# Redesigning a nanobody against a Bacillus carrier domain

The target is a carrier domain-containing protein from Bacillus, and the sequence used here may represent just one domain of it.

Target sequence: MLDTNNQFIEEKITQIVREVLETNDEINKQLELSELGMDSLASINLIVELEDAFDIVFNDNELLFENFSTIENIIKQIEKLQKNKINN

The site is mostly helical. The target's L41, I44, I47, V48 and F65 form a hydrophobic surface with loop residues V57 and L63, accompanied by the acidic E49, E51, D52, D55 and D60.

The binder is a 113-residue nanobody, numbered sequentially along its chain like the target, not by an antibody scheme.

Starting design: DVQLVESGGGLVQPGGSLRLSCAASESIVSRFAMAWYRQGPGEQRELVAVIWLKGSTMYADSVKGRFTISRDNAKNMVYLLMSNLRPEDTAVYYCNRSRNGPWGQGTQVTVSS

In silico complex, binder last:
């Protein structure tokens, strides 16, 4: 049985990444997004859109491009912050 | 509903300066990252600057070193100080927390000799 919450989070992140990259292609969650043209401006857009979509706030120490370099890394960041939000 | 009111645009010569203001109707400035976007004639709206909740800022390369984003949480205001303006900076400028709206009317900046 798949984890429905994790699958929902991954699908939502993937859609945002597709919008930022202006593509409808399937994206391997371990692929470095820079290889698909994710530059620094696109990364800034991505981070802003993730905060809005998930109603979260990144701290300054979390604003490292490496944390958003793959869909898998983005999932980890979102799950970390959602866990903290719930426990509060 | 949040309402966003941009102001401070105008007609300026190349090399000139303007300060844009964004007033939000609700206390969103103290709770979220805030950004300025712009949309030139026939172009898509593009991100210009972001100020993060804890104070970090990031800028599009085309404006880095010329524009400064700031905010006043107590007044629920965001600002964009634009200097050394160029014709390619001509656009309607908008503030928002994201690209997904709602949008204000924006404020027109026109840089022309």
């Amino acid at each position: 049985m798949l984890d429905t919450n994790n699958q929902f989070i991954e699908e939502k992140i993937t859609q945002i990444v597709r919008e930022v990259l202006e593509t409808n292609d399937e994206i391997n969650k371990q692929l470095e997004l820079s290889e698909l043209g994710m530059d620094s401006l696109a990364s800034i857009n991505l981070i802003v859109e993730l905060e809005d979509a998930f109603d979260i706030v990144f701290n300054d120490n979390e604003l490292l491009f490496e944390n958003f370099s793959t869909i898998e890394n983005i999932i980890k960041q979102i799950e970390k912050l959602q866990k903290n939000k719930i426990n509060n | 509903d949040v309402q966003l009111v941009e102001s401070g645009g105008g007609l300026v010569q190349p090399g000139g300066s303007l300060r844009l203001s964004c007033a939000a109707s609700e206390s969103i400035v103290s709770r979220f990252a805030m950004a300025w976007y712009r949309q030139g004639p026939g172009e898509q709206r593009e991100l210009v600057a972001v100020i993060w909740l804890k104070g970090s800022t990031m800028y599009a390369d085309s404006v880095k070193g010329r524009f400064t984003i700031s905010r006043d949480n107590a007044k629920n205001m965001v600002y964009l100080l634009m200097s050394n303006l160029r014709p390619e900076d001509t656009a309607v400028y908008y503030c928002n927390r994201s690209r997904n709206g709602p949008w204000g009317q924006g404020t027109q900046v026109t840089v022309s000799s």

Initially, the binder's framework L47 and CDR2 residues V50, W52, L53 and M58 cover the hydrophobic surface, while CDR3 residues R97 to N100 meet the target's E49, D52 and D55. Every structure and every effect of a swap described here is computed, not measured. Each design modifies the working design, meaning the best so far.

## Design 1: Y59L, S98R, R99Y

Assuming the binder acquires Y59L, S98R and R99Y, the complex is predicted to be less stable. Y59 in CDR2 only grazes the target's I44, but S98 hydrogen-bonds to the target's D52 and R99 makes a backbone hydrogen bond to its E49. The variant has no reliable pose. Crowding at position 98 or lost charge at 99 could contribute, though the swaps cannot be separated. The starting sequence remains the working design.

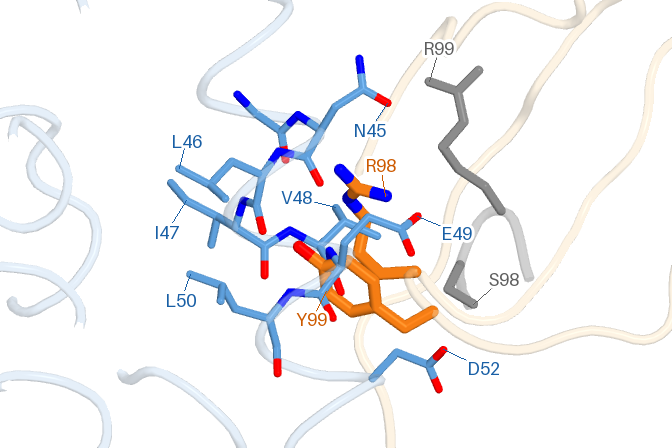
S98R and R99Y laid onto the earlier pose near the target's V48, E49 and D52, with old side chains gray, new ones orange and target residues blue. The close-ups each come from a single predicted structure, whose polar contacts are dashed; the discussion ignores those that don't recur across predictions.

## Design 2: M58D

Here is what M58D does in the prediction: it lowers affinity sharply. M58 in CDR2 rests against the target's I44 and F65, and with aspartate no dependable placement emerges. A short, charged side chain probably gives up that hydrophobic contact and is costly to strip of water. Methionine stays.

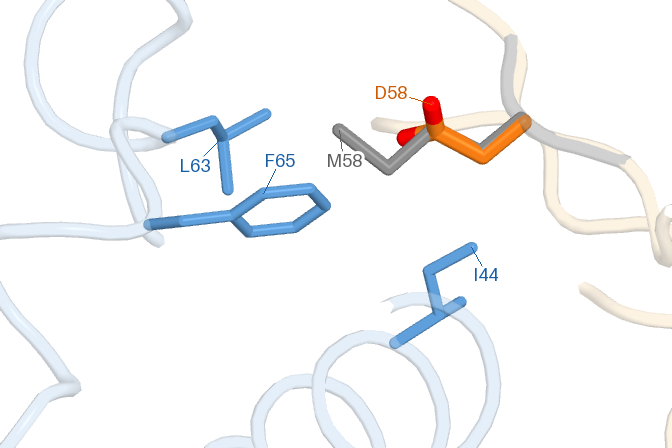
M58D laid onto the earlier pose beside the target's I44, L63 and F65.

## Design 3: K54D, S98Q, R99L

Applied to the working design, K54D, S98Q and R99L are expected to disfavor binding. K54 in CDR2 lies at the fringe of the target's N59 and D60, while S98 and R99 engage its D52 and E49. The variant's position is uncertain. Removing two positive charges and adding a negative one plausibly suits this acidic site poorly, but no single swap can be blamed. None is kept.

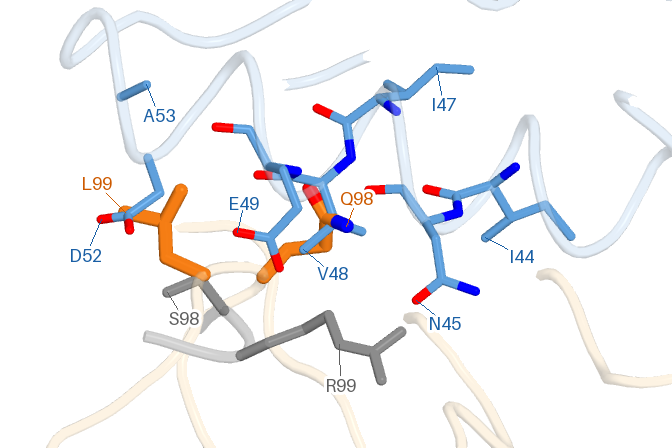
S98Q and R99L laid onto the earlier pose near the target's V48, E49 and D52.

## Design 4: S98D

The S98D variant probably binds the target much worse, according to the prediction. The serine sits against the target's D52 and hydrogen-bonds to it, whereas the variant finds no convincing pose. Aspartate would set one carboxylate against another, likely replacing attraction with repulsion. The working design is unchanged.

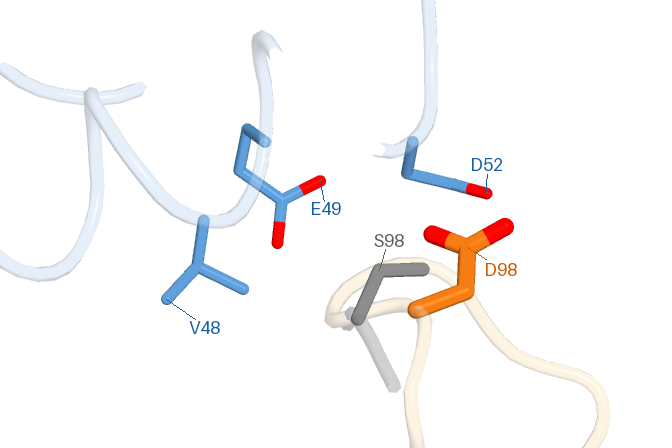
S98D laid onto the earlier pose beside the target's V48, E49 and D52.

## Design 5: K54H

Following K54H, the target is predicted to be bound better than by the working design. Where lysine only brushes the target's N59 and D60, histidine lies against both and hydrogen-bonds to the backbone of its F58 and D60. A compact ring seems to fit this loop better than a long, flexible chain. Elsewhere, the binder's R97 settles against the target's D52, and its V50 loses contact with the target's I44. This becomes the working design.

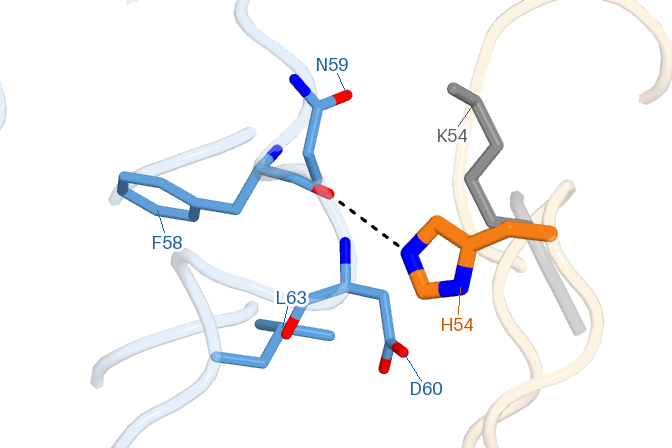
K54H beside the target's F58, N59, D60 and L63.

## Design 6: S98A

Assuming the binder acquires S98A, the modelled complex will be far less stable. Alanine removes only the hydroxyl suited to bonding with the target's D52, yet the binder no longer docks reliably. Since alanine adds neither bulk nor charge, the hydrogen bond itself appears to matter. Serine stays.

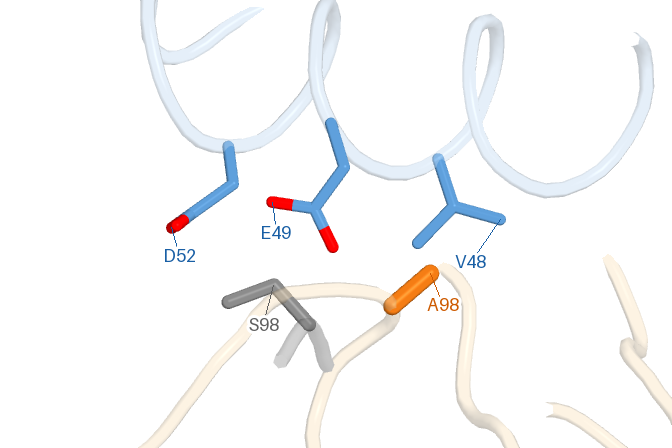
S98A laid onto the earlier pose near the target's V48, E49 and D52.

## Design 7: F32W, R99D, N100L

Together, F32W, R99D and N100L greatly lower the predicted affinity. Beforehand, F32 in CDR1 touches the target's D55, R99 engages its E49, and N100 hydrogen-bonds to its E49 and D52. Afterward, no trustworthy pose remains. Aspartate could repel E49, and leucine has no side-chain hydrogen-bond donor, although the individual effects are unresolved. All three are discarded.

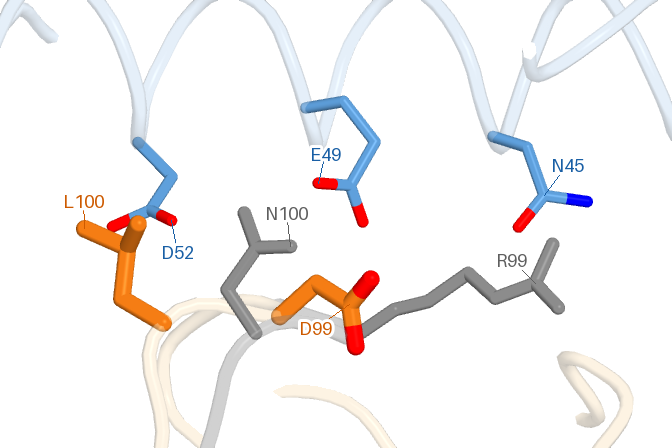
R99D and N100L laid onto the earlier pose near the target's N45, E49 and D52.

## Design 8: R31K, W52F, H54G

Applied to the working design, R31K, W52F and H54G are computed to favor binding. In CDR1, R31 skims the target's D55 and V57, and K31 skims only V57. F52 gives up tryptophan's hydrogen bond to the target's E51 but keeps contact with its I47, E51 and L63 and adds V48. G54 loses the histidine's hydrogen bonds and scarcely reaches the target's D60.

Elsewhere, the binder's L53 gains contact with the target's V57, while R97 loses its close packing and N100 its hydrogen bond with the target's D52. The smaller ring at 52 may seat better on the hydrophobic surface, but these mixed changes do not clearly explain the gain or single out a swap. All three enter the working design.

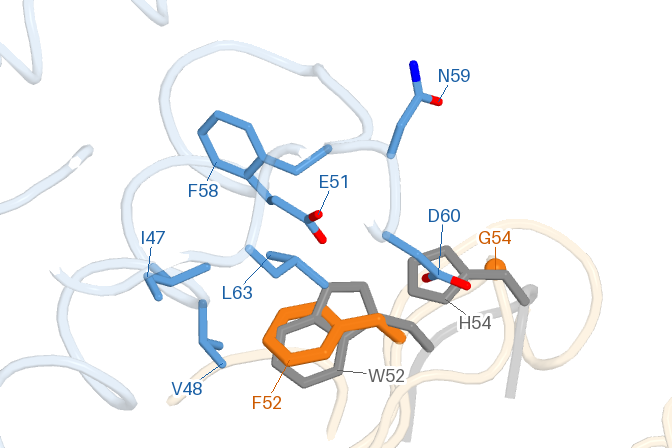
W52F and H54G beside the target's I47, V48, E51, D60 and L63.

## Design 9: F52Y

The F52Y variant is predicted to bind the target much worse. F52 nestles among the target's I47, V48, E51 and L63, and one added hydroxyl leaves the pose uncertain. Tryptophan is accommodated here, so size alone is an unlikely cause. More plausibly, a polar group at the ring's tip lacks room or a partner. Phenylalanine stays.

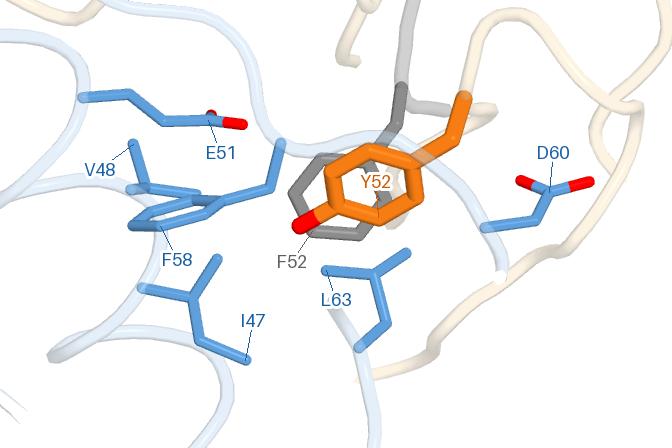
F52Y among the target's I47, V48, E51 and L63.

## Design 10: K31L, M58D, R99L

Following K31L, M58D and R99L, the target is expected to be bound far worse than by the working design. There, K31 is peripheral, M58 contacts the target's I44, I47, L63 and F65, and R99 has both a backbone hydrogen bond and a salt bridge to its E49.

The variant adopts a different pose. L31 meets the target's K12, F54 and Q82, L99 meets its K85 and N88, and D58 has no consistent partner. These new contacts probably reflect loss of the original fit, in keeping with the earlier result for M58D alone. The swaps are dropped.

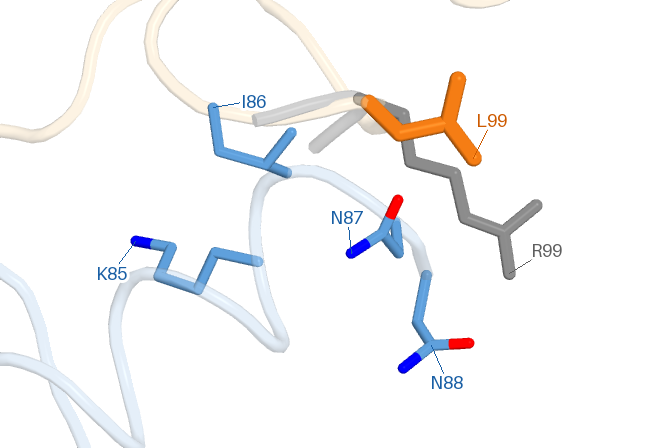
R99L near the target's K85, I86, N87 and N88, with the old binder laid onto the new pose.

## Design 11: R99P

Assuming the binder acquires R99P, the complex is predicted to be much less stable. Arginine engages the target's E49 through both backbone and side chain, while the proline variant cannot be placed with confidence. Proline lacks the positive charge and the backbone NH, and it may also distort CDR3. Arginine stays.

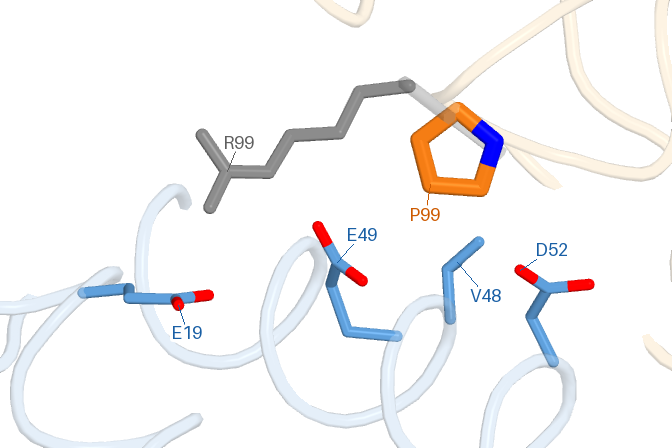
R99P near the target's V48, E49 and D52.

## Design 12: M58V

Here is the computed effect of M58V: it lowers affinity substantially. Methionine reaches the target's I44, I47, L63 and F65, but valine reaches only I44. New contacts from the binder's V50 to the target's I44, and from its A60 to the target's L41, do not compensate. Taken with M58D, this suggests that the position needs length as well as hydrophobicity. The swap is not kept.

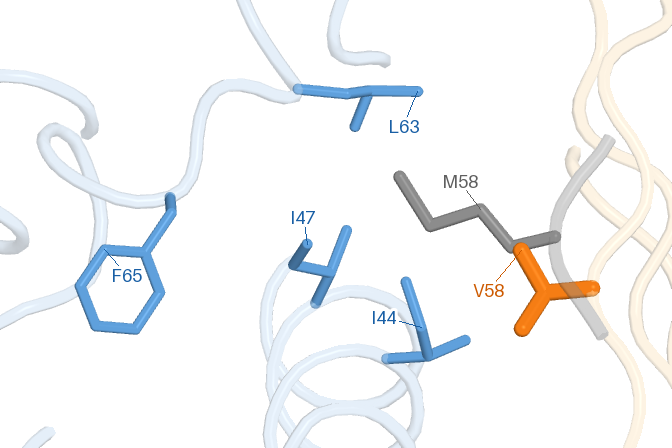
M58V beside the target's I44, I47, L63 and F65.

## Design 13: G54E, Y59D, R97N

Applied to the working design, G54E, Y59D and R97N strongly disfavor binding in the prediction. G54 and Y59 have only marginal contact with the target's D60 and I44, respectively, whereas R97 forms a salt bridge with its D52. The variant has no well-defined pose. Losing that bridge while adding acids near an acidic surface is a plausible combined cause. The working design stands.

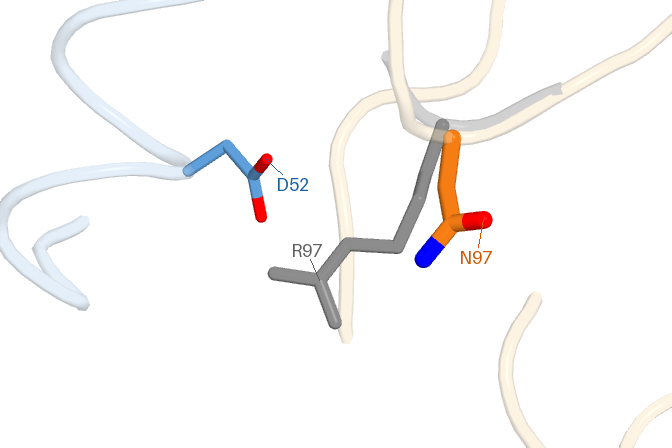
R97N laid onto the earlier pose beside the target's D52.

## Design 14: R99V

The R99V variant probably binds far worse, going by the computed complex. Unlike proline, valine keeps a backbone NH, yet it too yields no reliable pose in place of arginine's hold on the target's E49. Every replacement tried here removes the long, positive side chain, which suggests that the backbone alone is insufficient. Arginine is retained.

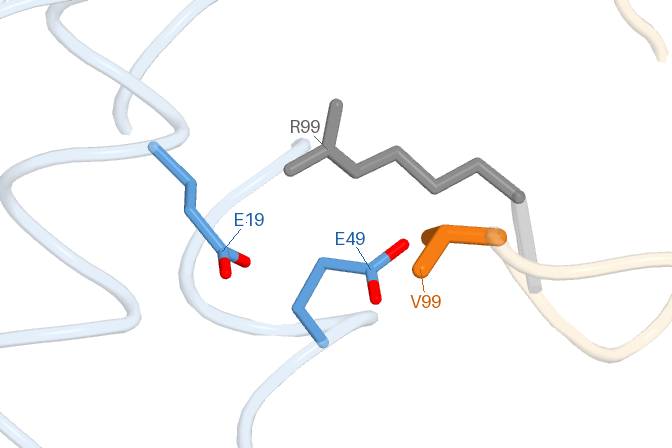
R99V laid onto the earlier pose near the target's E19 and E49.

## Design 15: S56N, S98A, N100L

Following S56N, S98A and N100L, the target is predicted to be bound much worse than by the working design. The original residues hydrogen-bond to the target's D60, D52 and E49, respectively, and the variant lacks a credible placement. S98A is damaging alone in an earlier design, so this says little about the other two swaps. None is carried forward.

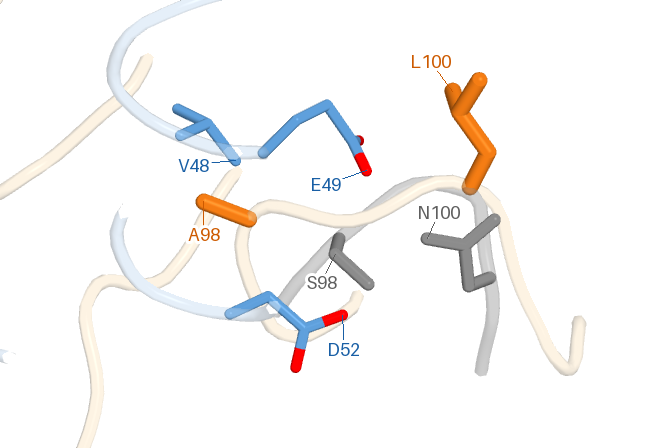
S98A and N100L laid onto the earlier pose near the target's V48, E49 and D52.

## Design 16: G54Y

Assuming the binder acquires G54Y, the modelled complex will be more stable. Glycine hardly reaches the target's D60, while tyrosine lies against its V57 and N59. As with histidine, a ring appears to provide useful contact with this loop, here without a hydrogen bond. The swap joins the working design.

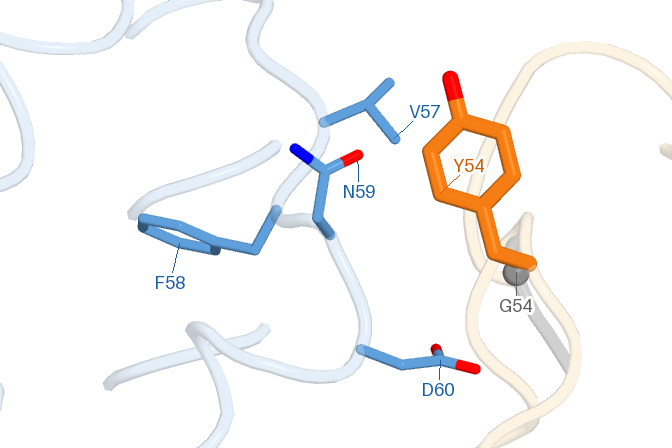
G54Y beside the target's V57, F58, N59 and D60.

## The final design

Design 16 is the best overall, differing from the start by R31K, W52F and K54Y. Its interface is modelled with confidence, and it is predicted to bind far better than the starting design.

Final sequence: DVQLVESGGGLVQPGGSLRLSCAASESIVSKFAMAWYRQGPGEQRELVAVIFLYGSTMYADSVKGRFTISRDNAKNMVYLLMSNLRPEDTAVYYCNRSRNGPWGQGTQVTVSS

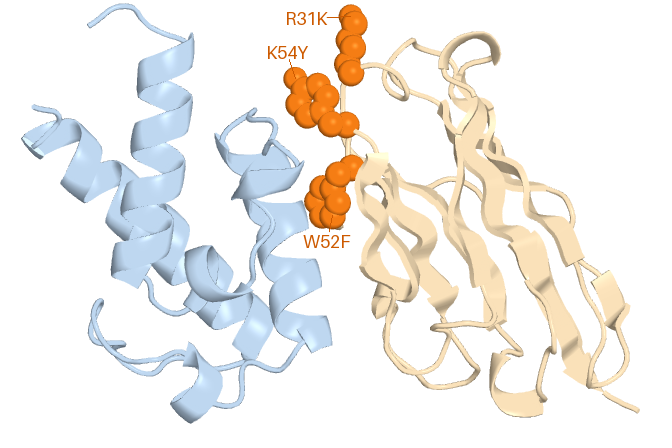
The whole final complex, with the target pale blue, the binder pale orange and the side chains that differ from the start as orange spheres.

## What this target wants from a binder

On the hydrophobic surface, the predictions favor a long, nonpolar methionine at binder position 58, reaching the target's I44, I47 and F65, and phenylalanine at 52, against its I47, V48 and L63. They also favor a ring at 54 along the target's loop around N59. The binder's L47, V50 and L53 complete this surface but are never varied.

On the acidic side, the predictions favor serine at binder position 98 for the target's D52 and arginine at 99 for its E49. The binder's R97, S56 and N100 add salt bridges or hydrogen bonds, though they are only changed alongside other residues.

The predictions argue against short or acidic side chains at 58, tyrosine at 52, losing the hydroxyl at 98 or the arginine at 99, and placing negative charge opposite the target's carboxylates.